The target, a TrmB N-terminal domain-containing transcription regulator from Lachnospiraceae, presents a helical surface where nonpolar side chains lie among charged ones. A binder must cover the former while leaving the latter either water or a polar partner.

Target sequence: MEDKIKNQIDIINNKIKELNSLYHIAANRSGISDGEIGIWSVLLRPKEEYSQQDLSELLSLPKQTVNSIISGLTKKGFVYLKHVSGTRNRKVICLTEEGLKYGTNHVKWIFDAEESVLEQTDLK

Starting nanobody: DVQLQESGGGSVQAGGSLTLSCTASGLSPSSNLMGWYRQAPGKERELIATIPSSGNPNYKDSVQGRFIITRDNTGDNTKSTVTLQMNRLKPEDTAVYYCNTLDFSRGTETWGQGTRVTVSS

Co-folded model of the target and the binder:
């Protein structure tokens, strides 16, 4: 294997270790899991309306995991499911006002931190 | 270990301005986040602004446009100073303000001792 590829793998592994440190700090603060962080990253900056199936595919998370997380967020009053007009059974996930407030105050810092960890990654 | 030196604060009338400063020493040169939290009497500590080692700051909605966070990473690359310029202060901004650092290379979090800000009507 070329020395260039081995160096790139070492850089990536070091960044993975730093991201794991970030997610450990986040879990210690609030109990938030990596899966929930991923779901918040989509819900706080939605490009479109997403169903639970859409989140499972986009984030490569099992359907049961997405369902569990969304159920928990619903019970906390942070999201609700909205029926999509013109479909029989499609429901999309929407933030409540309290969900947006919580995500902005308690979760968004994680994405700022990810940027800080990754900002000087050079994979040439 | 990371050490924080906070300065600034005090009392000001509504509409006034104050500047808070926080110098962190011992931070890893990159892969870190600095920010400011505040805690008003009887309330939980809340995040108000963050700034990574490079990149854009982020703000809580209620301070957006009034507060400006800036960061200067000078010296030996292990010392960073973050400044919070607080403009058009309101009585509801009265709180103890805490500097916070996250060092992701070391996996550590450090809090400042807190700086009191009082805004009177």
């Amino acid at each position: 294997m070329e020395d260039k590829i081995k160096n790139q793998i070492d850089i990536i592994n070091n960044k993975i270790k730093e991201l794991n440190s970030l997610y450990h700090i986040a879990a210690n603060r609030s109990g938030i899991s990596d899966g929930e962080i991923g779901i918040w990253s989509v819900l706080l900056r939605p490009k479109e309306e997403y169903s639970q199936q859409d989140l499972s595919e986009l984030l490569s998370l099992p359907k049961q995991t997405v369902n569990s997380i969304i159920s928990g967020l619903t019970k906390k009053g942070f999201v609700y499911l909205k029926h999509v007009s013109g479909t029989r059974n499609r429901k999309v996930i929407c933030l409540t006002e309290e969900g947006l407030k919580y995500g902005t105050n308690h979760v968004k810092w994680i994405f700022d931190a990810e940027e800080s960890v990754l900002e000087q990654t050079d994979l040439k | 270990d990371v050490q924080l030196q906070e300065s600034g604060g005090g009392s000001v009338q509504a509409g006034g301005s104050l500047t808070l400063s926080c110098t962190a020493s011992g931070l890893s040169p990159s892969s870190n986040l600095m920010g400011w939290y505040r805690q008003a009497p009887g309330k939980e500590r809340e995040l108000i602004a963050t700034i990574p080692s490079s990149g854009n700051p982020n703000y809580k909605d209620s301070v957006q446009g009034r507060f400006i966070i800036t960061r200067d990473n000078t010296g030996d690359n292990t010392k960073s100073t973050v400044t919070l310029q607080m403009n058009r202060l309101k009585p509801e901004d009265t709180a103890v303000y805490y500097c916070n650092t996250l060092d992701f290379s070391r996996g550590t979090e450090t809090w400042g001792q807190g700086t009191r800000v009082t805004v009177s009507s």

All structures and binding outcomes here are computed, and none has been tested experimentally. Numbering runs sequentially along each chain, not by an antibody scheme. Residues belong to the binder unless marked as the target's. Each mutant is made from the incumbent, the best design so far.

## Mutant 1

Problem: Does Ser53→Arg/Leu102→Ile compromise binding relative to the starting design?

Solution: No, it is predicted to match it, and neither replacement is kept. In CDR2, Arg53 loses serine's hydrogen bond to target Ser116. In CDR3, Ile102 only grazes target Ile25 and Trp109, where leucine packs. These losses leave the tie unexplained.

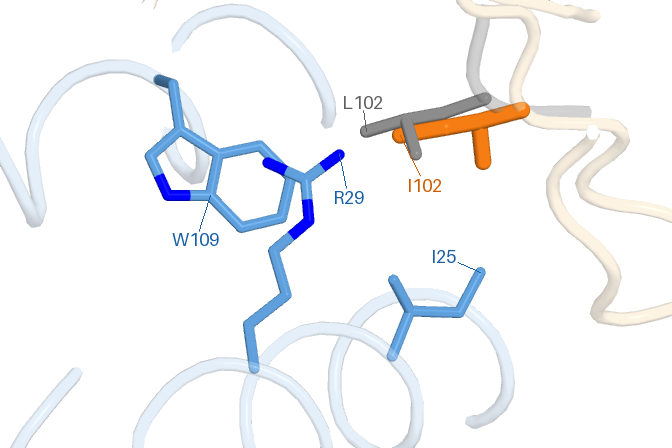
Leu102→Ile beside target Ile25, Arg29 and Trp109, with the old side chain gray, the new orange and target residues blue. Each close-up shows one of several predicted models, with close polar atoms joined by dashes; the text follows the consensus of the predictions, so the two can differ.

## Mutant 2

Problem: What consequence does Leu102→Glu/Ser105→Lys/Glu109→Tyr have for binding?

Solution: Predicted binding becomes much weaker, with no reliable pose. These CDR3 replacements put a charge at a nonpolar contact and remove the side chains that hydrogen-bond to target Glu18 (Ser105) and pair with target Arg29 (Glu109). Any could be responsible.

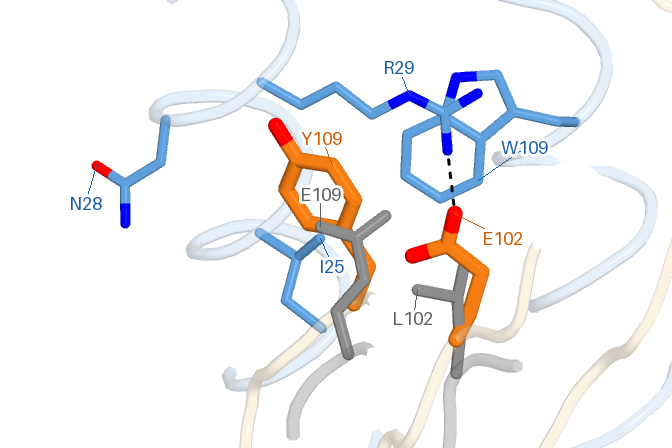
Leu102→Glu/Glu109→Tyr beside target Ile25, Asn28, Arg29 and Trp109.

## Mutant 3

Problem: Where does Asn56→Lys/Asn100→Gly/Leu102→Pro land relative to the incumbent?

Solution: Far below it in the prediction, with its placement uncertain. Originally, Asn56 in CDR2 and Asn100 in CDR3 only brush target Glu115 and Arg29, respectively. Proline may sacrifice leucine's packing and, together with flexible glycine, disturb CDR3's backbone.

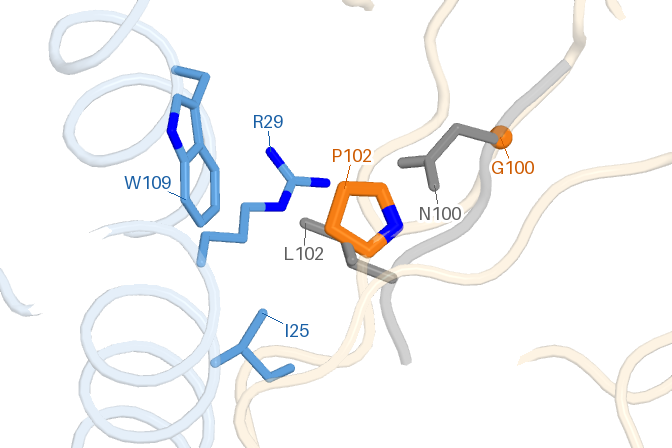
Leu102→Pro/Asn100→Gly, overlaid on the earlier pose, beside target Ile25, Arg29 and Trp109.

## Mutant 4

Problem: If we introduce Leu33→Phe/Pro52→Ile/Ser105→Leu, should we expect improvement?

Solution: No, expect a steep decline. In the incumbent, Leu33 in CDR1 rests against target Ala113, Pro52 in CDR2 meets target Ser116, and Ser105 bonds to target Glu18. The mutant yields no dependable complex; added bulk or the missing hydroxyl could be why.

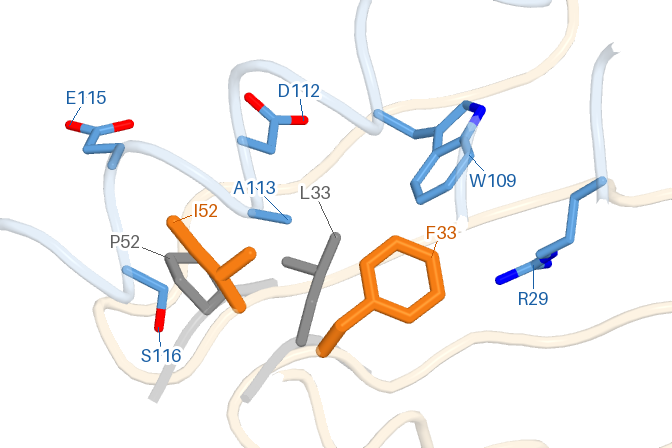
Leu33→Phe/Pro52→Ile beside target Asp112, Ala113 and Ser116.

## Mutant 5

Problem: Were the binder to carry Asn58→Asp, how would it fare?

Solution: Likely on par with the incumbent, which stays. This CDR2 position trades a hydrogen bond with target Lys108 for a salt bridge, but its new negative charge lies against target Asp112. Attraction and repulsion plausibly cancel.

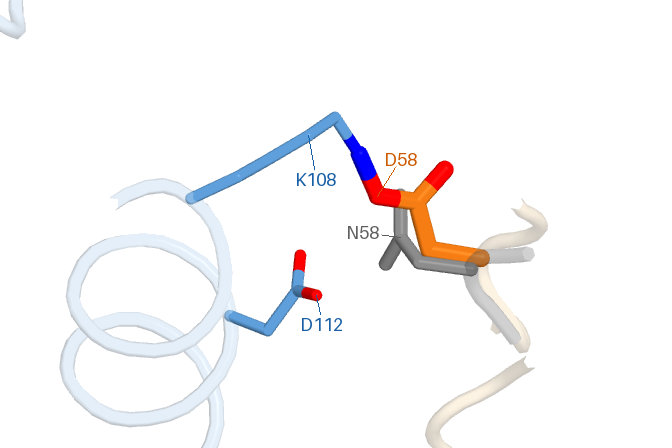
Asn58→Asp beside target Lys108 and Asp112.

## Mutant 6

Problem: Does Ser31→Gly compromise binding?

Solution: No, modelled binding is about equal, and Ser31 stays. Glycine gives up this CDR1 residue's hydrogen bond to target Glu18 and its packing against target Val117, while Asn58 and Ser105 also lose hydrogen bonds. New packing, of Leu33 against target Ser116 and Trp111 against target Arg29, may compensate.

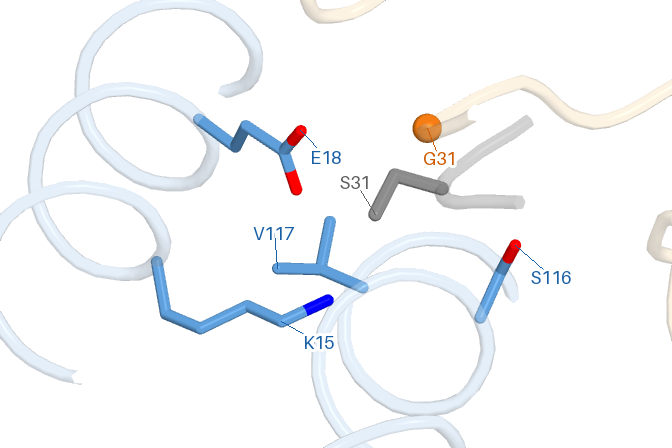
Ser31→Gly beside target Glu18, Ser116 and Val117.

## Mutant 7

Problem: What does Leu33→Phe/Ser54→Thr/Asn56→Arg do to binding?

Solution: Predicted binding becomes stronger, making this the incumbent. Where leucine meets target Ala113, Phe33 spreads across target Asp112, Ala113 and Ser116. In CDR2, Thr54 loses serine's hydrogen bonds to target Glu119, and Arg56 finds no lasting partner. Asn32, Asn58 and Ser105 lose hydrogen bonds too. The ring's broader coverage of the helix seems the likeliest benefit, though it is not tested alone.

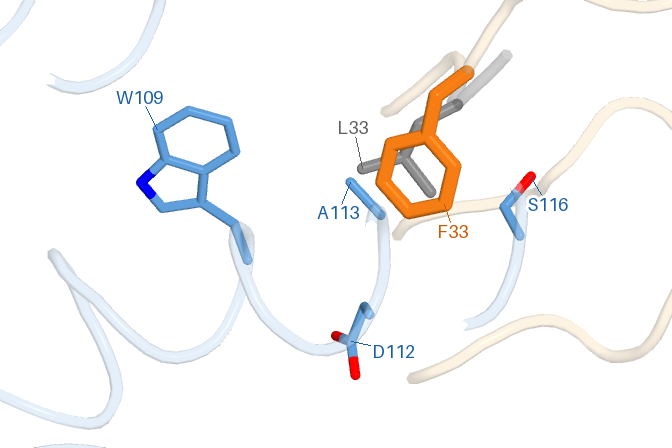
Leu33→Phe beside target Trp109, Asp112, Ala113 and Ser116.

## Mutant 8

Problem: Where does Ser53→His/Leu102→Asp land relative to the incumbent?

Solution: Far below it, by prediction, without a trustworthy pose. Histidine replaces a serine now bonded to target Gln120, and aspartate replaces the leucine covering target Ile25 and Trp109. Stripping water from a carboxylate is costly, which could explain both this result and mutant 2.

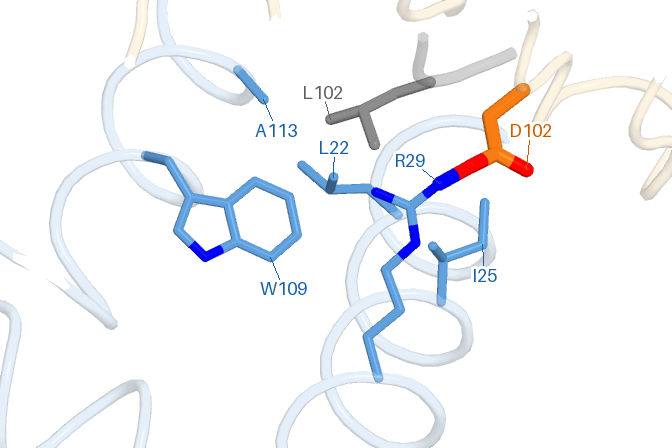
Leu102→Asp beside target Leu22, Ile25 and Trp109.

## Mutant 9

Problem: If we introduce Asn58→Trp, should the binder improve?

Solution: No, expect a large decline, here attributable to one replacement. Asn58 sits against target Asp112, whereas the mutant has no convincing placement. Since similarly sized aspartate is tolerated in mutant 5, the indole is probably too bulky.

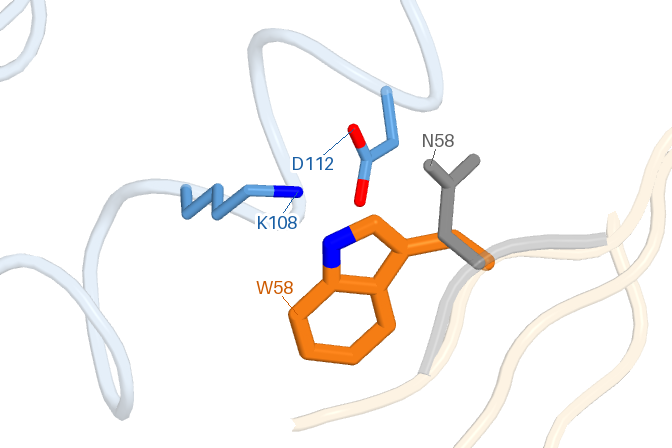
Asn58→Trp, overlaid on the earlier pose, beside target Lys108 and Asp112.

## Mutant 10

Problem: Were the binder to carry Phe33→Thr/Phe104→Arg/Gly107→Leu, how would it fare?

Solution: Likely far worse, and its modelled orientation is unreliable. Both rings disappear: Phe33, and Phe104 in CDR3, which lies against target Glu18, Leu22 and Val117. Leu107 also adds bulk where glycine skims target Ser21 and Ile25. Lost aromatic packing is a plausible cause, but crowding may contribute.

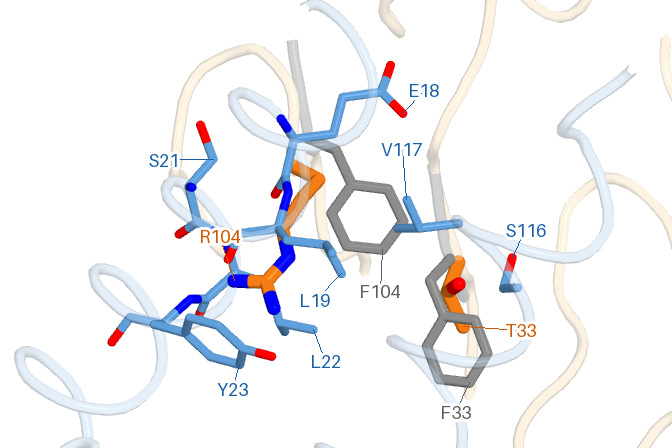
Phe104→Arg/Phe33→Thr, overlaid on the earlier pose, beside target Glu18, Leu22, Ser116 and Val117.

## Mutant 11

Problem: Does Leu102→Ile/Glu109→Asp compromise binding?

Solution: No, it is a predicted improvement, and both replacements carry forward. Ile102 retains the packing against target Ile25 and Trp109, and Asp109 the salt bridge to target Arg29, which gains a hydrogen bond with binder Asn100. The shorter acid may organize this cluster better. Ile102 also appears in the neutral mutant 1, but neither replacement is isolated.

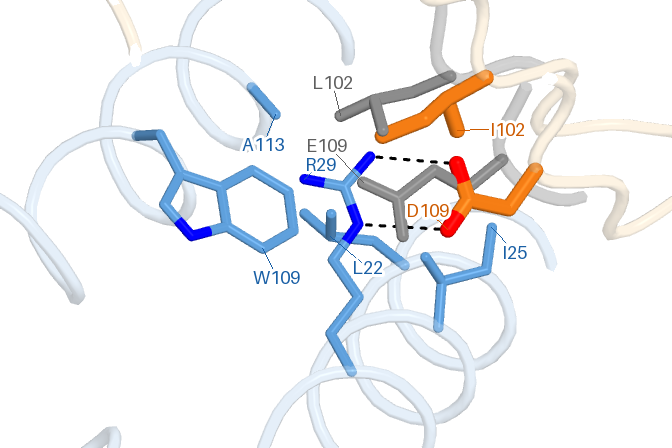
Leu102→Ile/Glu109→Asp beside target Ile25, Arg29 and Trp109.

## Mutant 12

Problem: What consequence does Ser31→Ala have for binding?

Solution: Essentially none is predicted, so serine remains. Alanine lacks the hydroxyl that bonds to target Glu18. Together with the glycine result, this suggests the bond adds little, perhaps because water serves equally well.

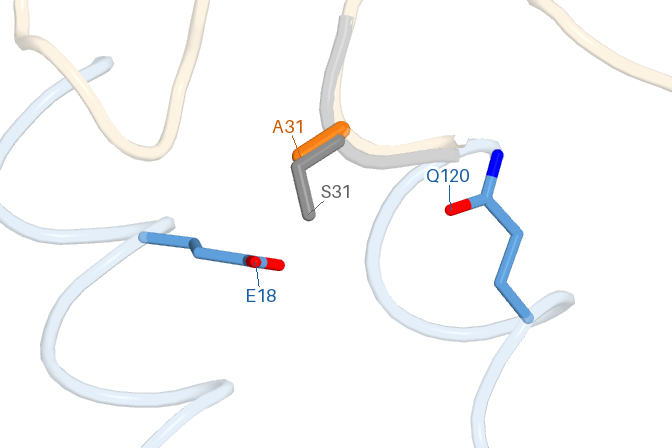
Ser31→Ala beside target Glu18 and Gln120.

## Mutant 13

Problem: Where does Ser30→Arg land relative to the incumbent?

Solution: About level in the prediction, and it is not kept. This CDR1 position's backbone hydrogen bond to target Gln120 fades to a glancing contact, suggesting that little depends on it.

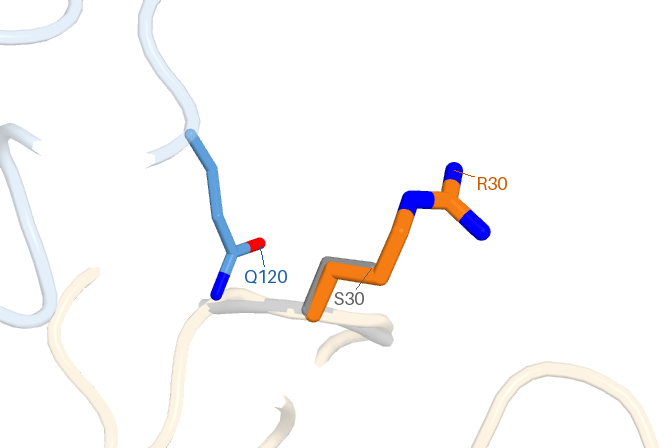
Ser30→Arg beside target Gln120.

## Mutant 14

Problem: If we introduce Pro52→Thr, should we expect improvement?

Solution: Yes, improvement is expected, and this becomes the incumbent. Proline by now only grazes target Ser116; threonine nestles against target Ser116 and Glu119 and hydrogen-bonds to the latter. Backbone hydrogen bonds also form from Asn32 and Ser53 to target Ser116, and from Thr54 to target Glu119. Exchanging proline's rigid ring for a hydrogen-bond donor apparently lets the neighboring residues settle onto the helix.

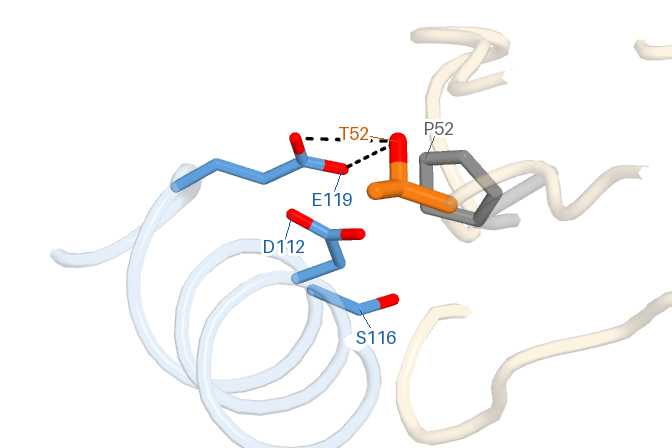
Pro52→Thr beside target Asp112, Ser116 and Glu119.

## Mutant 15

Problem: Were the binder to carry Phe33→Leu/Thr52→Ser, how would it fare?

Solution: Likely worse, so the incumbent stands. Leu33 no longer reaches target Ser116, and Ser52 keeps the hydrogen bond to target Glu119 but loses the packing against it. Thr50 and Asn58 gain contacts, while Ser53, Ile102 and Ser105 lose some. The smaller side chains probably fit less snugly, though their effects cannot be separated.

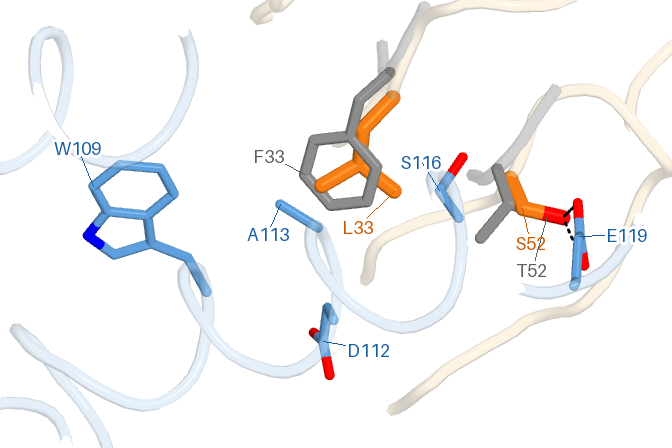
Phe33→Leu/Thr52→Ser beside target Asp112, Ala113, Ser116 and Glu119.

## What the target wants

The best design is mutant 14, predicted to bind far better than the start. It carries Leu33→Phe/Pro52→Thr/Ser54→Thr/Asn56→Arg/Leu102→Ile/Glu109→Asp.

Final sequence: DVQLQESGGGSVQAGGSLTLSCTASGLSPSSNFMGWYRQAPGKERELIATITSTGRPNYKDSVQGRFIITRDNTGDNTKSTVTLQMNRLKPEDTAVYYCNTIDFSRGTDTWGQGTRVTVSS

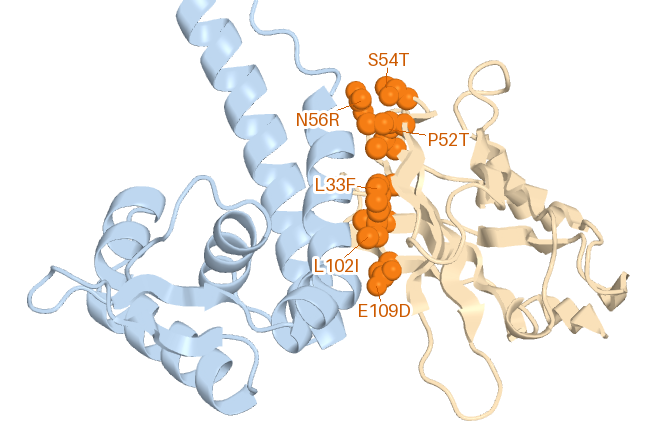
The final complex, with the target pale blue, the binder pale orange and side chains that differ from the start as orange spheres.

The predictions favor a nonpolar core: Phe33 over target Ala113 and its neighbors, Ile102 against target Ile25 and Trp109, and Phe104 against target Leu22 and Val117. Around it they favor compact polar side chains, with Thr52 bonding to target Glu119 and Asp109 joining Tyr37 and Asn100 around target Arg29. Arg56 pairs with target Glu115 in the final model, though its own contribution is unknown. Positions 30 and 31 tolerate the replacements tried.

The predictions argue against tryptophan's bulk at position 58. Less certainly, because those replacements come in combinations, they also disfavor an acid or proline at 102 and the loss of the aromatic rings at 33 and 104.